The target is a LysR substrate-binding domain-containing protein from Bacillales.

Target sequence: MKWEEKLSRWLGTQIEVHIEDQAGLDPIAPPKKMKLEKIRISEDQDFMQMYMSEHQFLAIPLRGEEHTSLISSEHGTILRSADIAAQLVYKVHFGF

Starting binder sequence: SEEEIMAHRFLALAGPGGPPLLQAPDIRENVEEFFERSPAAREAIDEIIRLAEEKIARPDTPPEDRAVYERMREILLELRARQ

Co-folded model of the target and the binder:
């Protein structure tokens, strides 16, 4: 199932984006809430583009099953994606 | 290396599709604000430029992203010249 299909239930809802520093280099911005308007996969297939408006999106890296996963629990659903080269982990929270 | 990590991080956070907190409407503001907040980015400026050039050169870079990387490269060259 494609990422767009897996996440389509969350369109129009608030999401919360966390970016975690895995290297200890610089402080990362605090979590940001946004409305999920649209999801697209980049032309090069390397990113999921989560649009918060017509022109603004957050690019979540897609690195295959080892580094990108969807985790569901009683507390909500989290999309986790690791960017190894940047040593960042993106966590997108849904249904909170 | 720390410089290589920072270069990838800079492009991820200040570049196309970066988080809204770090993404101003103007590309110059994004780059300059990141540099004001990050000594590590300032130390890594040569590696950031090199990585932007790699992104520009890749045939599969989306055209709108390539335009952003090109603009970022121009700004980074200006900032390096001021150091």
């Amino acid at each position: 199932m494609k990422w767009e299909e897996k996440l389509s239930r969350w369109l129009g809802t608030q999401i919360e984006v966390h970016i975690e520093d895995q290297a200890g280099l610089d402080p990362i911005a605090p979590p940001k809430k946004m409305k999920l308007e649209k999801i697209r996969i980049s032309e090069d297939q390397d990113f999921m583009q989560m649009y918060m408006s017509e022109h603004q999106f957050l690019a979540i890296p897609l690195r295959g099953e080892e580094h990108t996963s969807l985790i569901s629990s009683e507390h909500g659903t989290i999309l986790r994606s690791a960017d190894i080269a940047a040593q960042l982990v993106y966590k997108v929270h849904f249904g909170f | 290396s720390e410089e290589e990590i920072m270069a990838h991080r800079f492009l991820a956070l200040a570049g196309p599709g970066g988080p809204p907190l770090l993404q101003a409407p103007d590309i110059r503001e994004n780059v300059e604000e990141f540099f004001e907040r990050s000594p590590a980015a300032r130390e890594a400026i040569d590696e950031i430029i090199r990585l932007a050039e790699e992104k520009i050169a890749r045939p599969d870079t989306p055209p709108e992203d390539r335009a952003v990387y090109e603009r970022m490269r121009e700004i980074l060259l200006e900032l390096r010249a001021r150091q």

All structures and outcomes here are predictions from modelling, and none has been checked by experiment.

## Variant 1

G17→I + S38→H changes two binder loop residues: G17 makes a backbone-to-backbone hydrogen bond with target A59, and S38 hydrogen-bonds to target D26. The variant is predicted to bind worse than its parent, the starting design. Both bonds give way to glancing contacts. A branched side chain may not suit the backbone shape that glycine allows, though either substitution could be responsible.

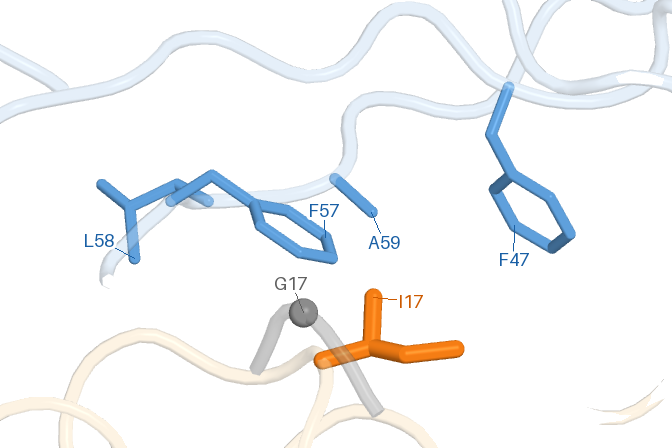
G17→I near target F47, F57, L58 and A59, with the old side chain gray, the new one orange and target residues blue. The close-ups each come from a single predicted structure, whose polar contacts are dashed; the text counts only contacts that most of the models share.

## Variant 2

P16→W + P63→H replaces a loop proline that grazes target F57 and A59 and a helix 5 proline that grazes target E43. Predicted binding is much weaker, and the model cannot place the binder reliably. Such light contacts do not explain this; the prolines may instead help hold the binder's shape.

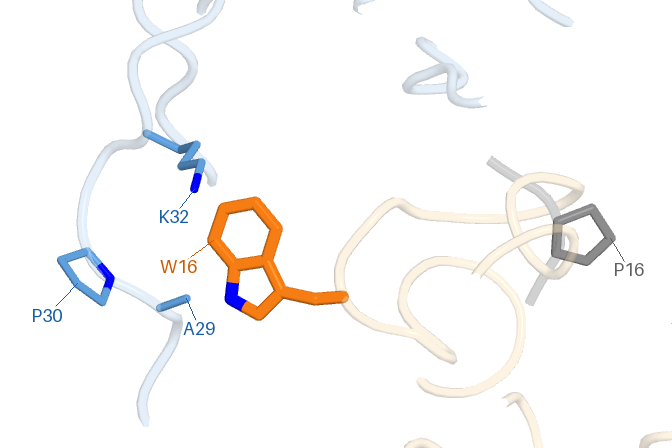
P16→W laid onto the parent's pose, near target A29, P30 and K32.

## Variant 3

H8→E + R9→K alters helix 1, where H8 rests against target A85 and A86. R9 forms a salt bridge with target D21, hydrogen-bonds to the backbone of A86 and Q87, and lies against A86 and L88. Predicted binding is essentially unchanged, and the parent stays. E8 keeps both alanine contacts, while K9 retains D21 and L88 and bonds to the target's L25 backbone instead. Lysine seems able to fill arginine's role.

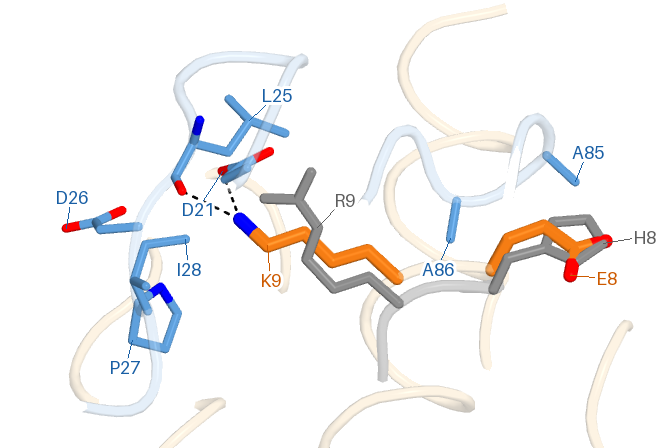
H8→E + R9→K with target D21, L25 to I28, A85 and A86.

## Variant 4

In M6→K + G18→Y, helix 1 residue M6 lightly contacts target L25 and D26, and loop residue G18 skims target F57 and L58. The pair is expected to hurt binding badly. Y18 finds no lasting contact, binder G17 loses its bond to target A59, and binder R9 leaves target L88. Replacing the flexible glycine may distort the loop.

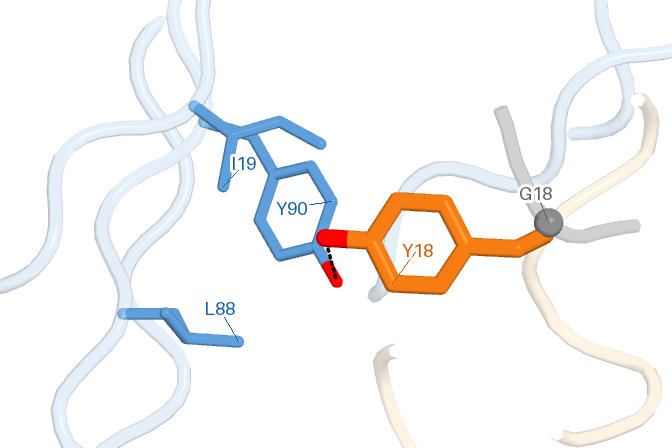
G18→Y with target I19, L88 and Y90.

## Variant 5

L13→K + D60→N changes a helix 1 leucine that sits against target L88 and a loop aspartate at the edge of target D44. This is predicted to diminish binding. K13 still reaches L88 and adds target I28 and a salt bridge with D26, but binder R9 and S38 each lose a hydrogen bond. A charge may be poorly suited to this hydrophobic spot.

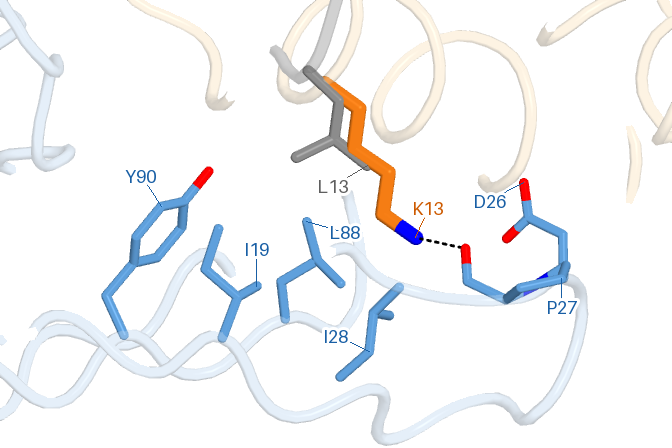
L13→K among target I19, D26, P27, I28, L88 and Y90.

## Variant 6

R9→K + A14→M revisits the helix 1 arginine that engages target D21 and A86 to L88, along with A14, which has no persistent target contact. The variant is predicted to bind better and becomes the parent. K9 keeps the D21 salt bridge and the L88 contact, and M14 stays off the target. The contacts do not explain the gain, and since R9→K also appears in the neutral variant 3, it cannot be credited alone.

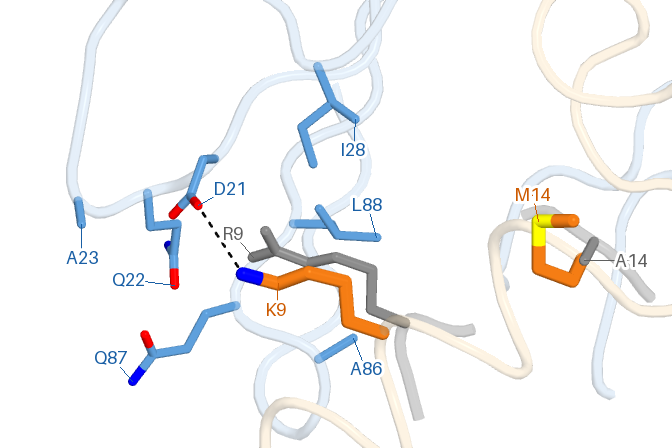
R9→K + A14→M with target D21 to A23, I28 and A86 to L88.

## Variant 7

P20→L + I75→V changes P20 in helix 2, which leans on target M52, and I75 in helix 5, which is clear of the interface. Predicted binding is stronger, so both substitutions carry forward. L20 lies against target A29 instead, and V75 remains uninvolved. Leucine may offer a better hydrophobic fit there, although the two effects are not separated.

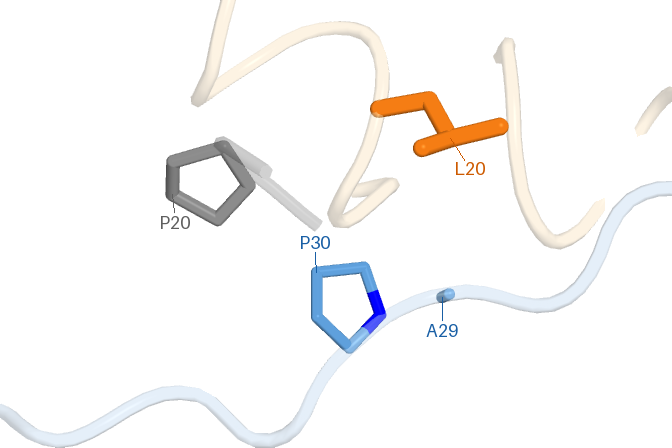
P20→L beside target A29 and P30, with the old binder laid onto the new pose.

## Variant 8

K9→L + D60→Q replaces the lysine that, in the current parent, pairs with target D21, bonds to the backbone of L25 and P27, and touches L88. Binder D60 only brushes target E43 and D44. The variant is predicted to bind far worse, with no dependable docking position. Leucine can supply neither the charge nor the hydrogen bonds, making position 9 the likelier cause.

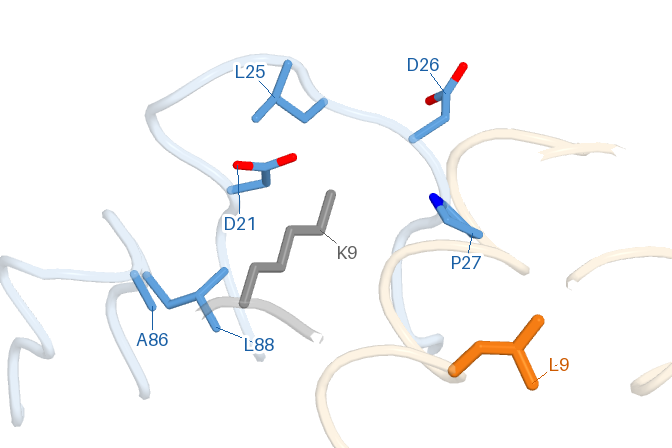
K9→L laid onto the parent's pose, near target D21, L25 to P27, A86 and L88.

## Variant 9

P19→Y + L22→N alters helix 2, where P19 contacts target I19 and A29, and L22 covers target M52, F57 and L58. The combination is expected to hurt binding. Y19 spreads over more of the target, including V17, K32 and L58, and N22 hydrogen-bonds to target Q56 and F57, but binder L20 loses target A29. The bulky ring may push the helix out of its preferred seat.

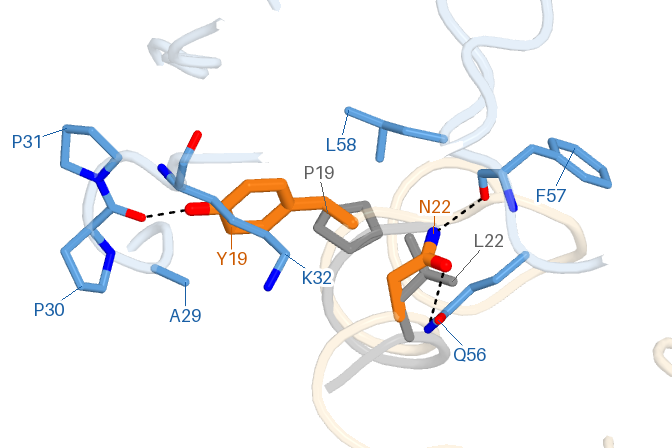
P19→Y + L22→N with target A29 to K32 and Q56 to L58.

## Variant 10

E4→I + K9→L changes E4, a helix 1 residue that just reaches target A85, and the lysine paired with target D21. Predicted binding is far weaker, and the binder's placement becomes uncertain. K9→L has now had this result with two different partners, which points to the lost lysine.

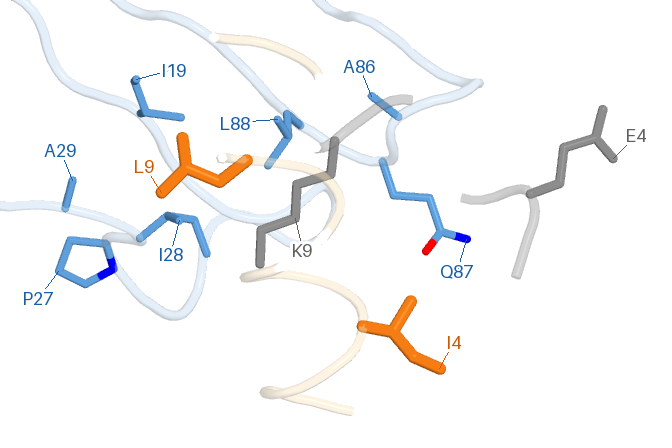
E4→I + K9→L with target I19, P27 to A29 and A86 to L88.

## Variant 11

In E2→A + R58→K, helix 1 residue E2 grazes target L25, and loop residue R58 forms a salt bridge with target D46. The variant is predicted to bind about as well as the parent, which is kept. A2 drops out of contact and K58 only skims target D44, suggesting that this salt bridge contributes little.

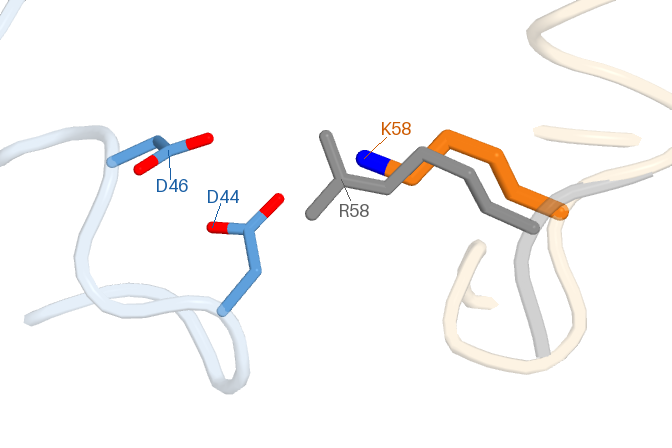
R58→K near target D44 and D46.

## Variant 12

I5→W + F34→A replaces I5 in helix 1, which rests on target Q87, and F34 in helix 3, which rests on target P27. This is predicted to diminish binding sharply. W5 adds target A23 and L25, while A34 no longer reaches the target. Aromatic rings stack well on proline, so losing F34 may be costly, though tryptophan could also be too large.

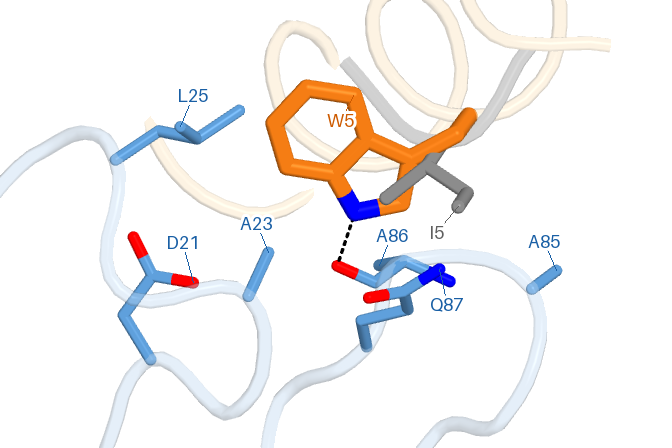
I5→W among target D21, A23, L25 and A85 to Q87.

## Variant 13

K9→Y + R58→A changes two basic binder residues, which form salt bridges with target D21 and D46 respectively. Predicted binding is much weaker, and no convincing complex emerges. Since variant 11 tolerates losing the D46 bridge, the likelier problem is that tyrosine, like leucine, offers D21 no positive charge.

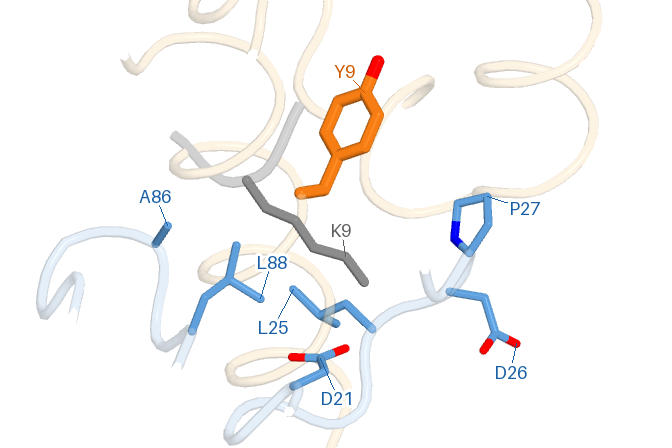
K9→Y laid onto the parent's pose, near target D21, L25 to P27, A86 and L88.

## Variant 14

L22→Q + A52→V changes the helix 2 leucine lying across target M52, F57 and L58, plus a helix 4 alanine away from the interface. The pair is predicted to boost binding and becomes the parent. Q22 trades the hydrophobic contacts for a hydrogen bond to the target's F57 backbone, and V52 stays off the target. That bond may help, but N22 also makes one in variant 9, so it is no guarantee, and V52 may contribute through the fold.

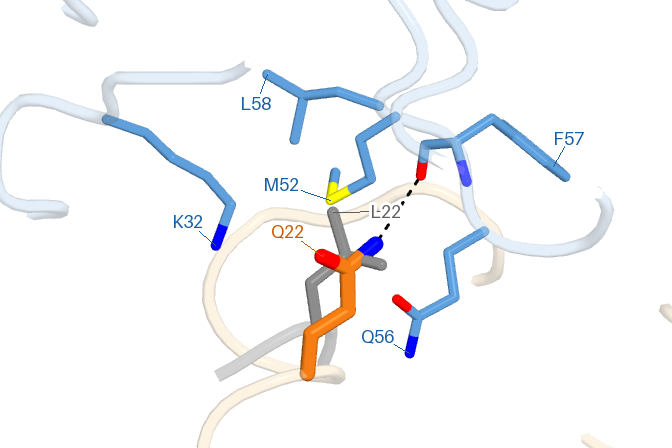
L22→Q with target K32, M52 and Q56 to L58.

## Variant 15

G17→V + P19→F replaces the glycine bonded to target A59 and the proline nestled among target I19, A29 and L58. The variant is predicted to bind much worse, and the model settles on no clear arrangement. Together with variants 1 and 9, this suggests that the segment needs compact residues, though neither position is tested alone.

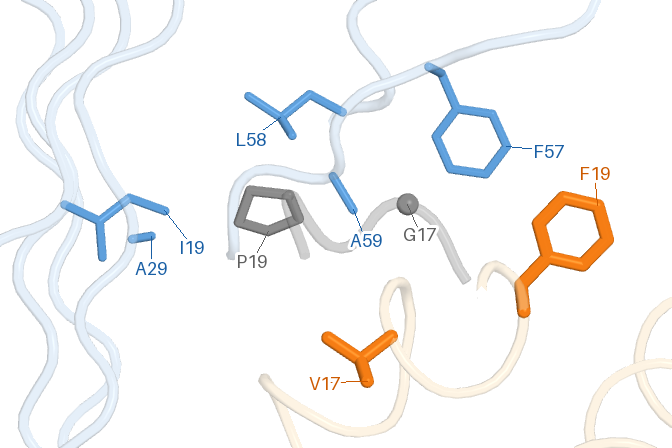
G17→V + P19→F laid onto the parent's pose, near target I19, A29 and F57 to A59.

## Variant 16

In I5→M + R58→Y, I5 contacts target Q87, and R58 now forms its salt bridge with target D44. The substitutions are expected to hurt binding. M5 adds target A23, L25 and A86, but binder E2, M6 and K9 lose contacts with L25, and Y58 only grazes D44. As with tryptophan, a longer residue at position 5 may crowd this site.

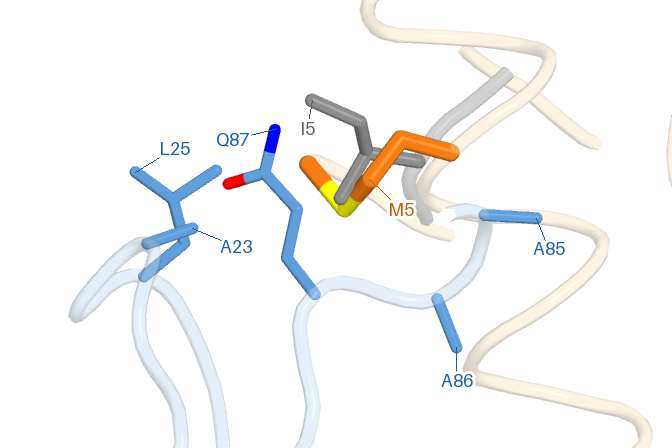
I5→M among target A23, L25 and A85 to Q87.

## Final design

The best design is variant 14, which carries R9→K + A14→M + P20→L + L22→Q + A52→V + I75→V. It is predicted to bind far better than the starting design, with a confidently modelled interface.

Final binder sequence: SEEEIMAHKFLALMGPGGPLLQQAPDIRENVEEFFERSPAAREAIDEIIRLVEEKIARPDTPPEDRAVYERMREVLLELRARQ

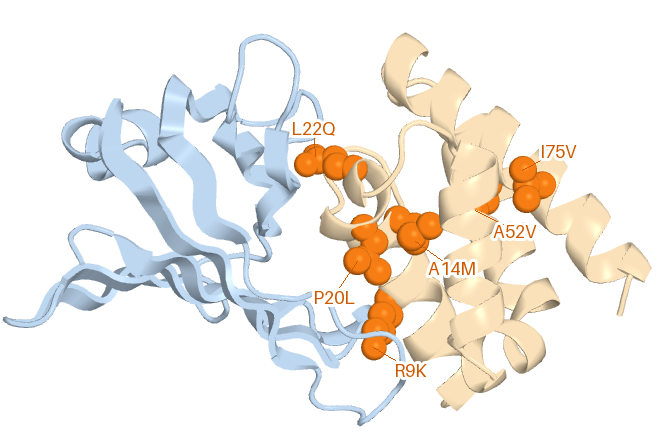
The final complex, with the target pale blue, the binder pale orange and side chains that differ from the start as orange spheres.

## What the target wants

The predictions most clearly favor a long, positively charged residue at binder position 9, lysine or arginine, to pair with target D21 while lying against L88. Around it, they favor keeping I5 on target Q87 and hydrophobic L13 on target I19 and L88.

The binder's next segment appears to need G17 for the backbone bond to target A59, with P16, G18 and P19 preserving its shape. The best design adds hydrophobic L20 against target A29 and polar Q22 at the target's F57 backbone, and keeps aromatic F34 on target P27 and S38 bonded to target D26. Binder E2, H8 and R58 tolerate the mild replacements in variants 3 and 11.

The predictions argue against an uncharged residue at position 9, a charge at 13, and added bulk at 5 or 16 to 19, even where it creates more contacts. Because every variant combines two substitutions, these preferences for individual positions remain inferences.